The site on this YlbF family regulator, from a Phycisphaeraceae bacterium, poses a mixed chemical problem. Its helices display leucines and aromatic rings among glutamines and charged residues, so a binder has to cover greasy surface while accommodating polar neighbors.

Target sequence: MGYANGRNRLWIGILTTMANTDEILRSATDLGKLIAKHKASIQLEDLVKRLRDDTDAQHILNDYNRQVQNISEKEQGGKPIEVEEKHQLEKLRAKLIQTPILRDFQMVQMDYLDLMRRVDEAIQSPITPPQPATVAEDGPLPNTNP

Starting minibinder, 86 residues: MSEEEESEEEREREELEIFQIISLFVLGVMVAAASDDDDDDDDATEDKIRQAISMLEDIIDEAGDDNPELKSQARLLIYQLRRYLR

Folding the sequences together gives this model.
Amino acid sequence: MGYANGRNRLWIGILTTMANTDEILRSATDLGKLIAKHKASIQLEDLVKRLRDDTDAQHILNDYNRQVQNISEKEQGGKPIEVEEKHQLEKLRAKLIQTPILRDFQMVQMDYLDLMRRVDEAIQSPITPPQPATVAEDGPLPNTNP
Amino acid sequence: MSEEEESEEEREREELEIFQIISLFVLGVMVAAASDDDDDDDDATEDKIRQAISMLEDIIDEAGDDNPELKSQARLLIYQLRRYLR
Repeated sequence: MGYANGRNRLWIGILTTMANTDEILRSATDLGKLIAKHKASIQLEDLVKRLRDDTDAQHILNDYNRQVQNISEKEQGGKPIEVEEKHQLEKLRAKLIQTPILRDFQMVQMDYLDLMRRVDEAIQSPITPPQPATVAEDGPLPNTNP
Repeated sequence: MSEEEESEEEREREELEIFQIISLFVLGVMVAAASDDDDDDDDATEDKIRQAISMLEDIIDEAGDDNPELKSQARLLIYQLRRYLR
């Protein structure tokens, strides 16, 4: 921060138009700290801890995952999925959604993913500004200079 | 009422439903990967992680261009899953 004189301000101005890697990484770290303090991050961490202690919810989740995996392996192997397997998947999904901690986990995870999507958009916007869409009816901006 | 609007809403609902099914599978994979570090069946867990990534990549490839939110969320889950691959 020791910029003072006119020549030093010129060189500092040139340097500040280029961001170095260390500046980028420090900013990313600060952003990560803010994200970790966000409500969605805190709630997600709390739910993970509670799920580790909830054996019944873990069994429901494991049963669901086993059925999803079974169906996926059959699809990859080119085998047809039986009606009973689809019905079992829907039954397991319904049981999972009816289990409060698993339903809460899904909801908070969707909130977290929405936050991170918005963060990604905020990062990308100045790097690759969105192209203006063609707006036919609202008309173009005025081109007149006073 | 437009038939194209109804068909597009049906497609978006189906895409969301598939993503919800896969996101619950991803949740279970992440819980298994995070909670058990004593007995390792690391090859089985790694296979499940790679399978989850493949399912998410299929969602991204099959989603319409007008569903960027779904694609973005799928990519974030892939990123989280890759942290368990080592």

All structures and binding changes here come from a computational model, and none is measured. Swaps always refer to binder residues.

## Step 1: Gly28Ser

Computationally, the binder carrying Gly28Ser binds far less favorably than the starting design. Gly28, in helix 1, only grazes target Leu61 and Asn65, and the serine variant cannot be placed reliably, leaving no contacts to explain the loss. Glycine stays.

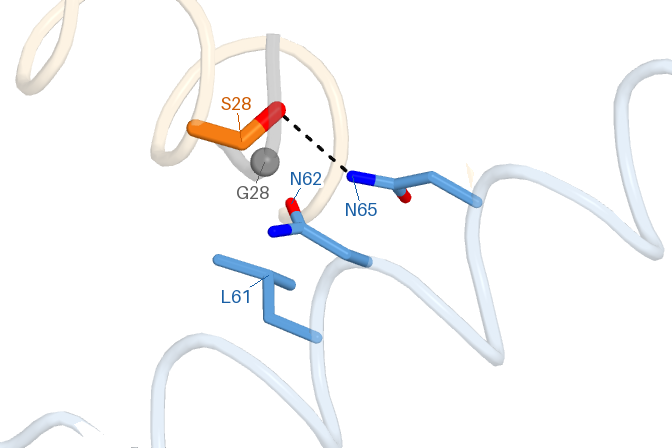
Gly28Ser near target Leu61, Asn62 and Asn65, with the old residue gray, the new one orange and the target blue. Dashes in these pictures mark polar contacts in a single prediction; only those that persist from model to model count as bonds in the text.

## Step 2: Leu27Phe and Glu69Val

The Leu27Phe and Glu69Val variant is predicted to perform on par with the start, and is not kept. In helix 1, Phe27 retains leucine's contacts with target Leu61 and Phe105 and adds Leu51. In helix 3, Val69 still rests on target Arg117 and removes a negative charge near Asp114. Binder Phe19 leaves target Met110, which may offset these apparent gains.

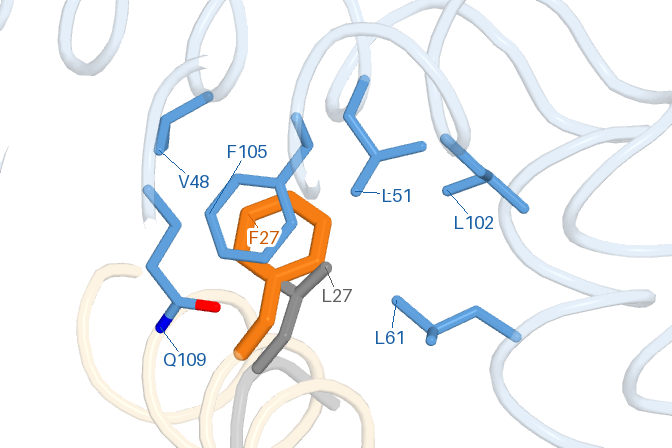
Leu27Phe among target Leu51, Leu61 and Phe105.

## Step 3: Glu17Leu and Leu24Val

Together, Glu17Leu and Leu24Val reduce modelled target engagement, and both are dropped. In helix 1, Glu17 forms a salt bridge with target Arg93, while Leu24 lies against target Tyr64, Leu96 and Gln106. The variant has no dependable bound structure; the lost charge, the shorter side chain at 24, or both could be responsible.

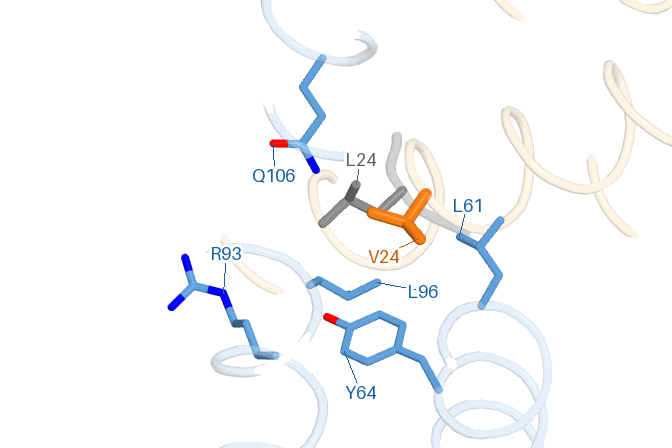
Leu24Val facing target Tyr64, Leu96 and Gln106.

## Step 4: Ile21Val

Computed binding for Ile21Val is essentially unaltered. The smaller side chain trades target Arg93 for Val68, and the backbone hydrogen bond to target Tyr64 persists. Binder Glu17 loses its salt bridge, suggesting that this pairing is dispensable. Isoleucine stays.

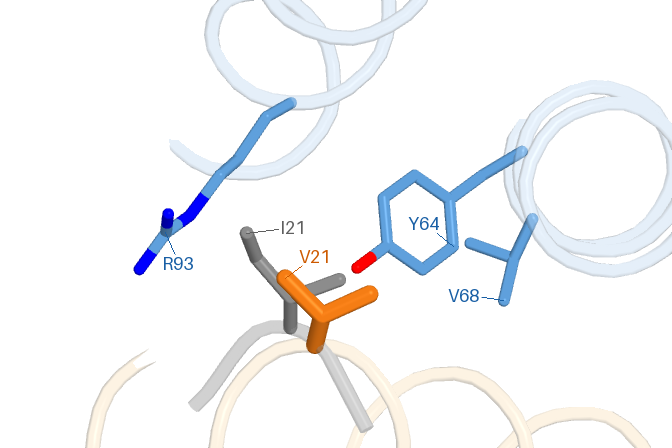
Ile21Val beside target Tyr64, Val68 and Arg93.

## Step 5: Gln51Ala

In the model, the binder carrying Gln51Ala binds comparably to the start, which remains the best design so far. This helix 2 swap gives up a hydrogen bond to target Ser72 and merely brushes Gln69. The bond probably contributes little, as is common where water competes.

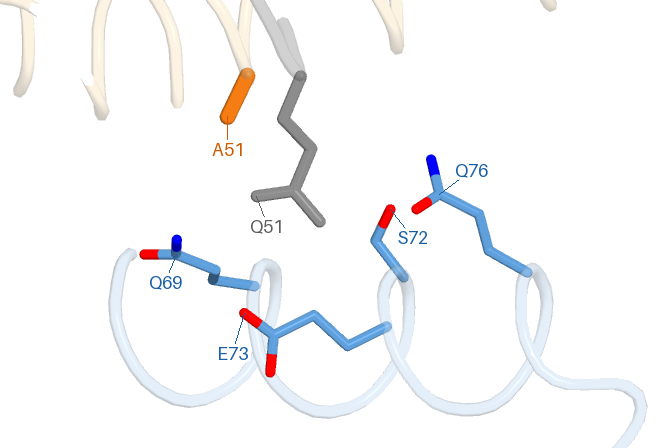
Gln51Ala near target Gln69, Ser72 and Gln76.

## Step 6: Leu24Phe

The Leu24Phe variant is predicted to perform better and becomes the best design so far. The ring keeps target Tyr64, Leu96 and Gln106 and also reaches Leu61, Leu102 and Phe105, while the backbone hydrogen bonds to target Asn65. Binder Leu27 and Met30 gain target Leu51 and Val48, respectively. Filling this hydrophobic pocket seems to outweigh losing binder Glu17's salt bridge and Ile21's contacts with target Tyr64 and Arg93.

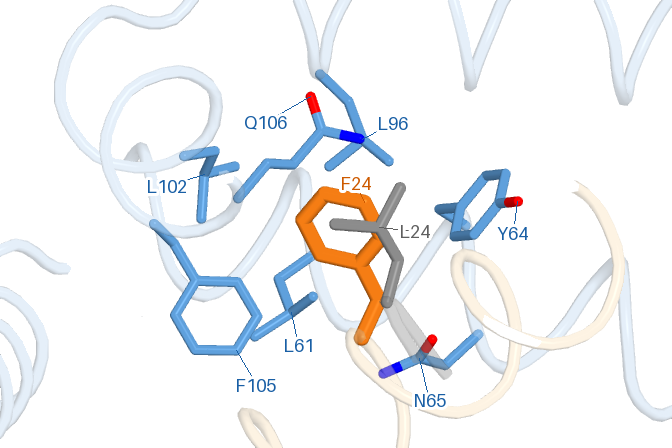
Leu24Phe among target Leu61, Tyr64, Leu96 and Phe105.

## Step 7: Phe19Leu

Phe19Leu improves modelled engagement and is carried forward with Phe24. In helix 1, Phe19 by now leans on target Leu113, whereas leucine makes no lasting target contact. The contacts do not explain the gain.

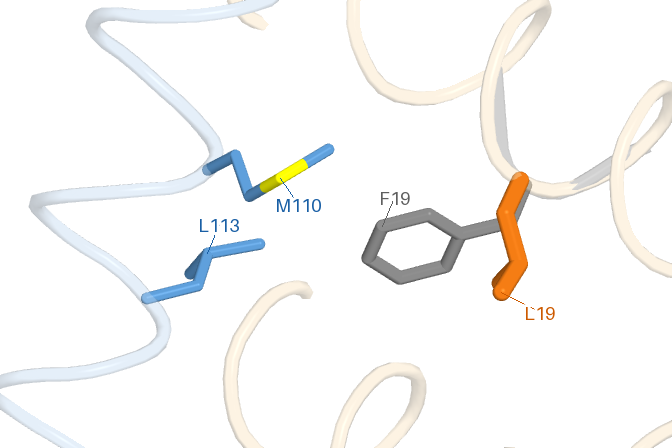
Phe19Leu with target Met110 and Leu113.

## Step 8: Gln20Asp and Leu27Tyr

Computed binding for Gln20Asp with Leu27Tyr is far weaker, so neither is kept. Before the swaps, Gln20 hydrogen bonds to target Arg93 and Leu27 nestles among target Leu51, Leu61 and Phe105; afterward, the binder's placement is uncertain. Since phenylalanine is tolerated at 27 in step 2, burying tyrosine's hydroxyl is a plausible cost, but the short, charged aspartate could also be responsible.

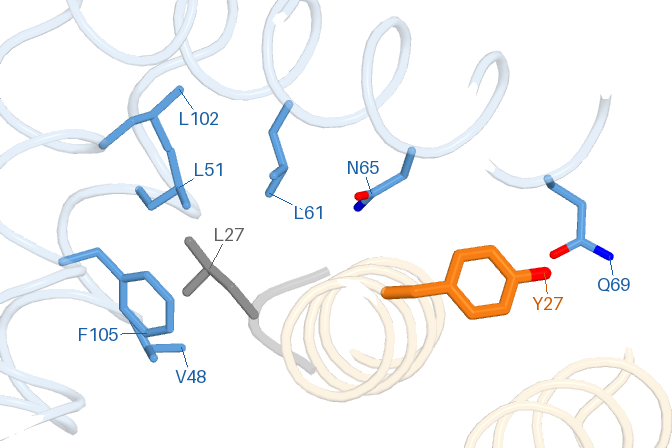
Leu27Tyr laid onto the earlier design's pose, near target Leu51, Leu61 and Phe105.

## Step 9: Gly28Arg

Computationally, the binder carrying Gly28Arg binds comparably to the best design so far, and glycine stays. Where glycine makes only glancing contact, arginine lies along target Leu61 and Asn62 and hydrogen bonds to the latter. Its charge approaches target Arg66, perhaps cancelling the benefit, although binder Asp43 gains a salt bridge there. Size alone therefore cannot explain the serine result.

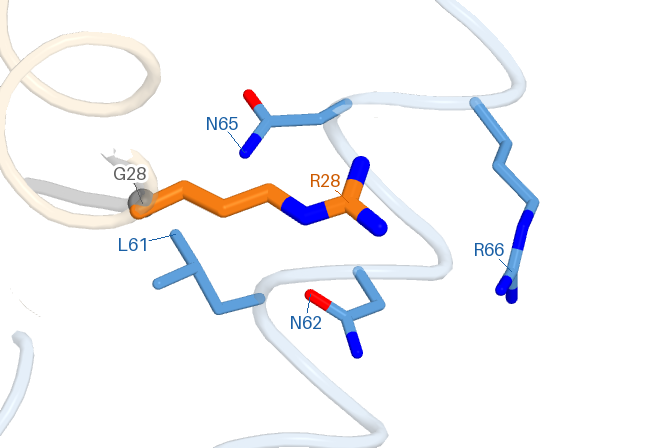
Gly28Arg beside target Leu61, Asn62 and Arg66.

## Step 10: Gln20Thr

The Gln20Thr variant is expected to perform on par with the best design so far and is set aside. The shorter threonine loses the hydrogen bond to target Arg93 and only skims that residue and Gln106, so the bond appears optional.

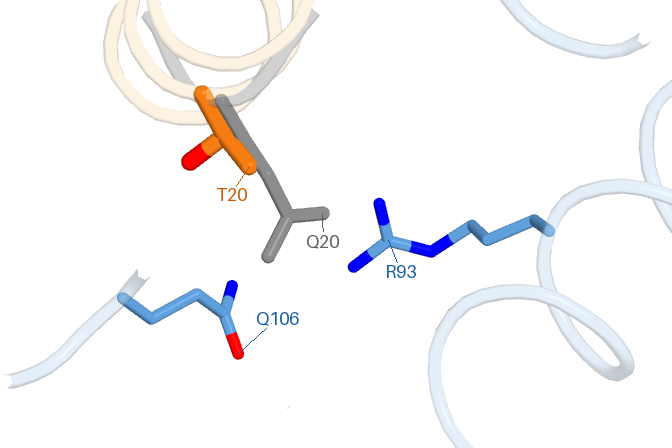
Gln20Thr with target Arg93 and Gln106.

## Step 11: Phe24Met

Phe24Met reduces predicted engagement, and phenylalanine stays. Methionine touches the same pocket residues, but binder Gln20, Met30 and Gln80 lose target Arg93, Phe105 and Tyr112, respectively. A rigid, flat ring may seat the whole binder better than a flexible chain does.

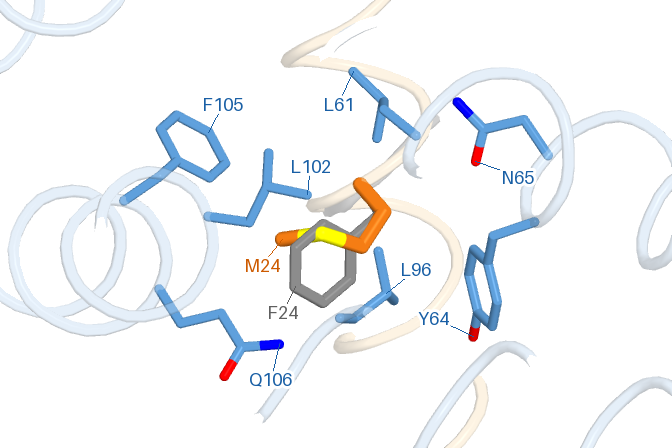
Phe24Met among target Leu61, Tyr64, Leu96 and Phe105.

## Step 12: Ile21Gln and Tyr79Arg

Computed binding for Ile21Gln with Tyr79Arg is tighter, and both are carried forward. Gln21 rests on target Val68, as isoleucine does at this stage. In helix 3, Tyr79 scarcely reaches target Met116, whereas Arg79 forms a salt bridge with target Asp120. That charge pair is an attractive explanation, though neither swap is tested alone.

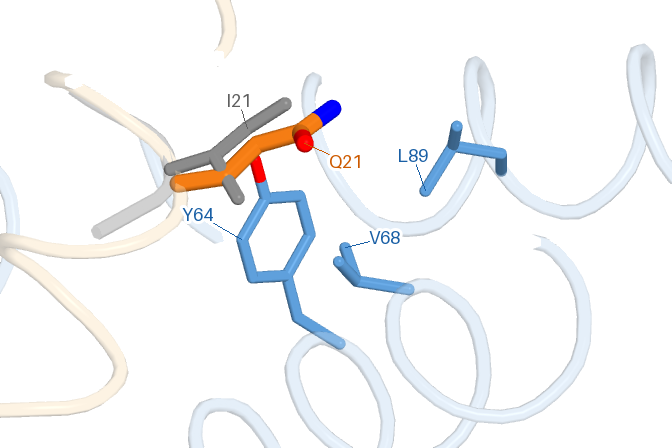
Ile21Gln near target Tyr64, Val68 and Leu89.

## Step 13: Gln73Asn and Tyr84Arg

In the model, the binder carrying Gln73Asn and Tyr84Arg binds far less favorably, and both helix 3 swaps are dropped. Unlike Gln73, Asn73 settles on target Leu113 and hydrogen bonds to Arg117, while position 84 has no stable target contact either way. Farther off, binder Met30, Lys48 and Gln51 lose target Leu44, Gln69 and Gln76, respectively, which suggests a shift in seating.

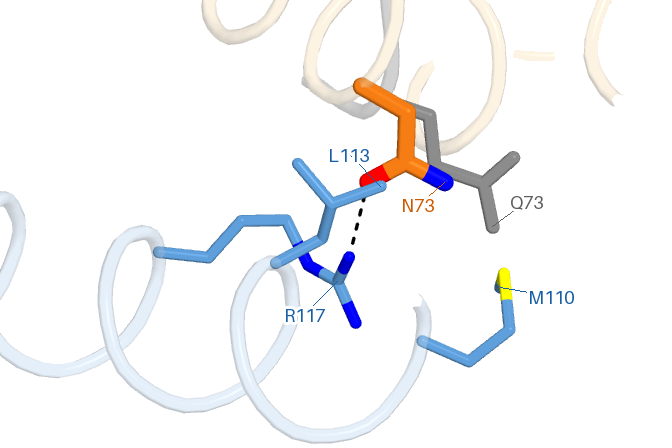
Gln73Asn with target Met110, Leu113 and Arg117.

## Step 14: Gln20Glu

The Gln20Glu variant is predicted to perform about as well as the best design so far, and glutamine stays. Glutamate turns the hydrogen bond with target Arg93 into a salt bridge and keeps the bond to target Gln106. The cost of stripping water from the charges may cancel their attraction.

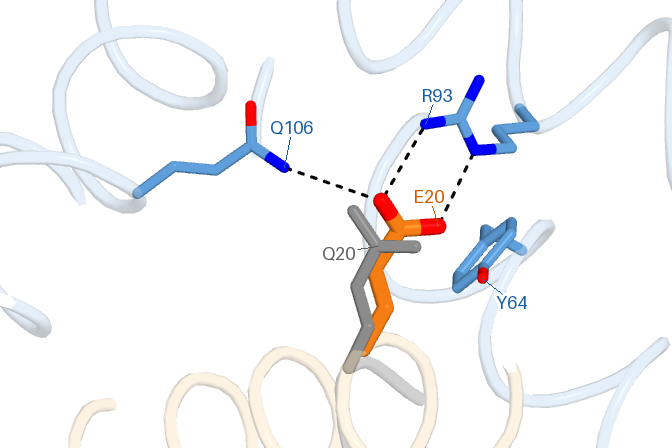
Gln20Glu beside target Tyr64, Arg93 and Gln106.

## Step 15: Gln73Asn alone

Gln73Asn alone leaves modelled engagement comparable and is not kept. Asparagine again gains target Leu113, and binder Ser72 meets target Arg117, but binder Ala34 loses its backbone hydrogen bond to target Arg52. The large loss in step 13 thus points to Tyr84Arg, alone or in combination, despite its lack of steady contact.

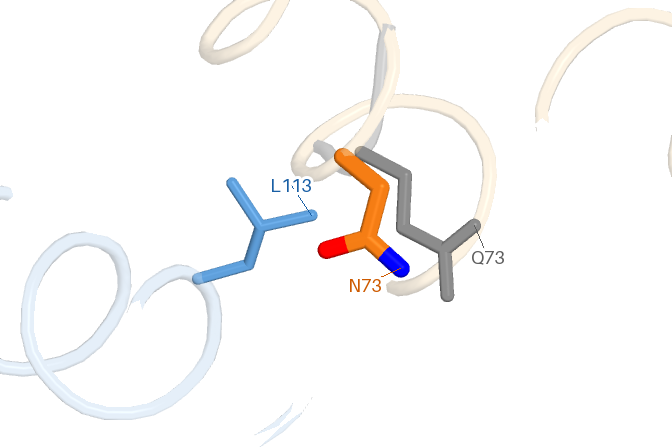
Gln73Asn next to target Leu113.

## Step 16: Gln21Ile and Ile22Leu

Computed binding for Gln21Ile with Ile22Leu is far weaker, and both are discarded. The restored Ile21 keeps target Val68 and adds Tyr64, while neither residue at 22 holds a target contact. These contacts leave the loss unexplained. Leu22 might disturb the binder's own packing, or Gln21 may matter more than it appears to.

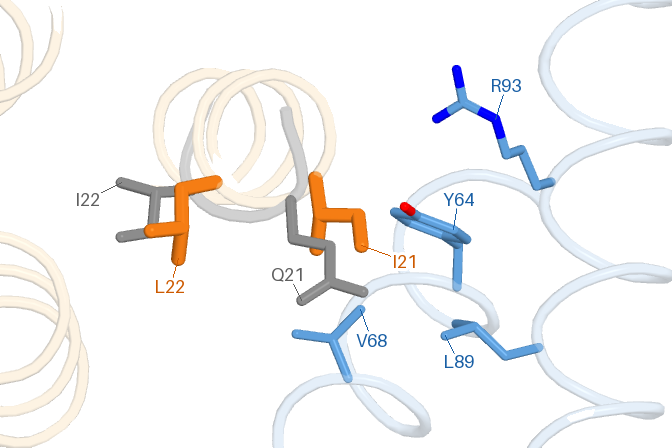
Gln21Ile and Ile22Leu with target Tyr64, Val68, Leu89 and Arg93.

## Step 17: Leu76Ile

Computationally, the binder carrying Leu76Ile binds comparably, and leucine stays. Both isomers cover target Leu113, Met116 and Arg117 from helix 3. Binder Ser72 gains target Arg117, and binder Gln73 replaces Leu77 against target Leu113, so this patch seems to accept either shape.

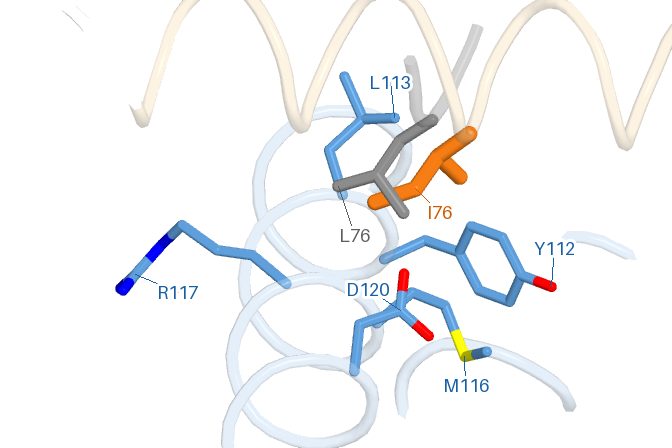
Leu76Ile facing target Leu113, Met116 and Arg117.

## Step 18: Ser23Met

The Ser23Met variant is expected to perform on par with the best design so far and is not adopted. Serine, in helix 1, lies just within reach of target Phe105 and Gln109, while methionine stretches across Gln109 and Met110. The added packing may only repay the cost of ordering a flexible chain.

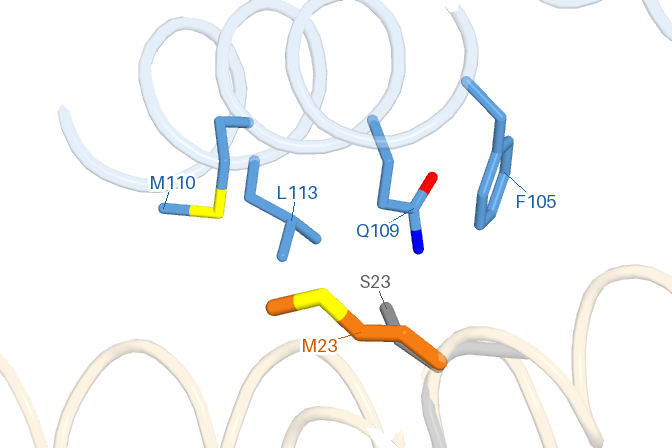
Ser23Met near target Phe105, Gln109 and Met110.

## Step 19: Gln80Leu

Gln80Leu reduces predicted engagement, and glutamine stays. From helix 3, Gln80 hydrogen bonds to target Gln109 and lies against Tyr112 and Leu113. Leucine cannot make that bond and only brushes Tyr112, so the amide's reach and polarity probably both matter. Binder Lys48 also loses target Gln69, and a renewed salt bridge from binder Glu17 to target Arg93 does not compensate.

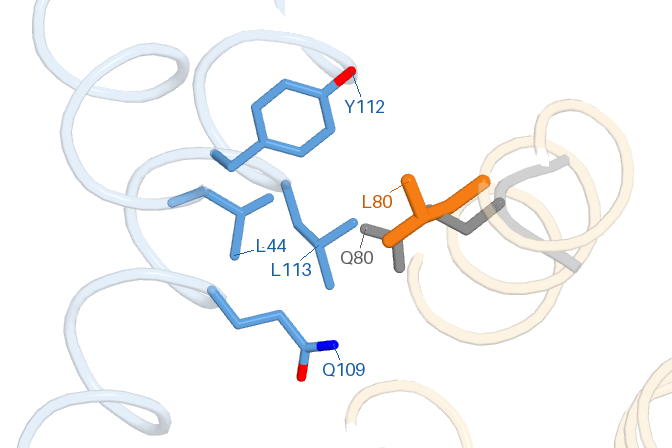
Gln80Leu beside target Gln109, Tyr112 and Leu113.

## The resulting design

The best design overall carries Phe19Leu, Ile21Gln, Leu24Phe and Tyr79Arg. It is predicted to bind far better than the start, with a confidently modelled interface.

Final sequence: MSEEEESEEEREREELEILQQISFFVLGVMVAAASDDDDDDDDATEDKIRQAISMLEDIIDEAGDDNPELKSQARLLIRQLRRYLR

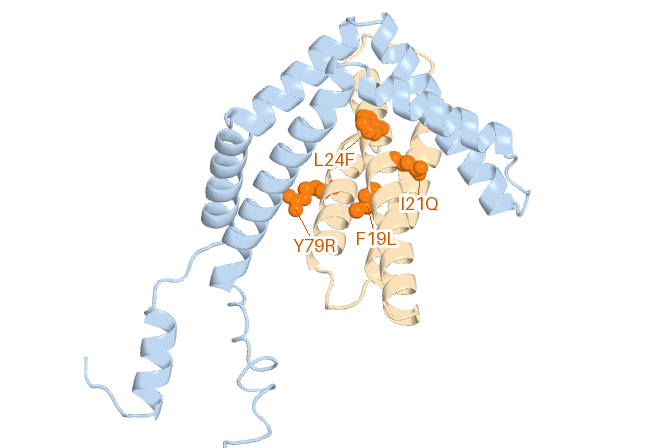
The final complex, with the target pale blue, the binder pale orange and side chains that differ from the start as orange spheres.

## What the target wants

The predictions favor a hydrophobic face on binder helix 1, centered on phenylalanine at 24 in the pocket of target Leu61, Tyr64, Leu96 and Phe105. Binder Leu27, Met30 and Val31 extend that face toward target Val48 and Leu51. Leucine is preferred to phenylalanine at binder position 19, for unclear reasons.

On helix 3, they favor leucine or isoleucine at 76 and glutamine at 80, bonded to target Gln109. Arginine at 79, opposite target Asp120, is favored together with glutamine at 21. Polar contacts from binder positions 20 and 51 look negotiable, and extra contacts at 23 or 73 bring no clear predicted gain.

The swaps to avoid are serine at 28, methionine at 24 and leucine at 80, along with the pairs Glu17Leu and Leu24Val, Gln20Asp and Leu27Tyr, Gln73Asn and Tyr84Arg, and Gln21Ile and Ile22Leu. The last two suggest caution even at binder positions with no steady target contact.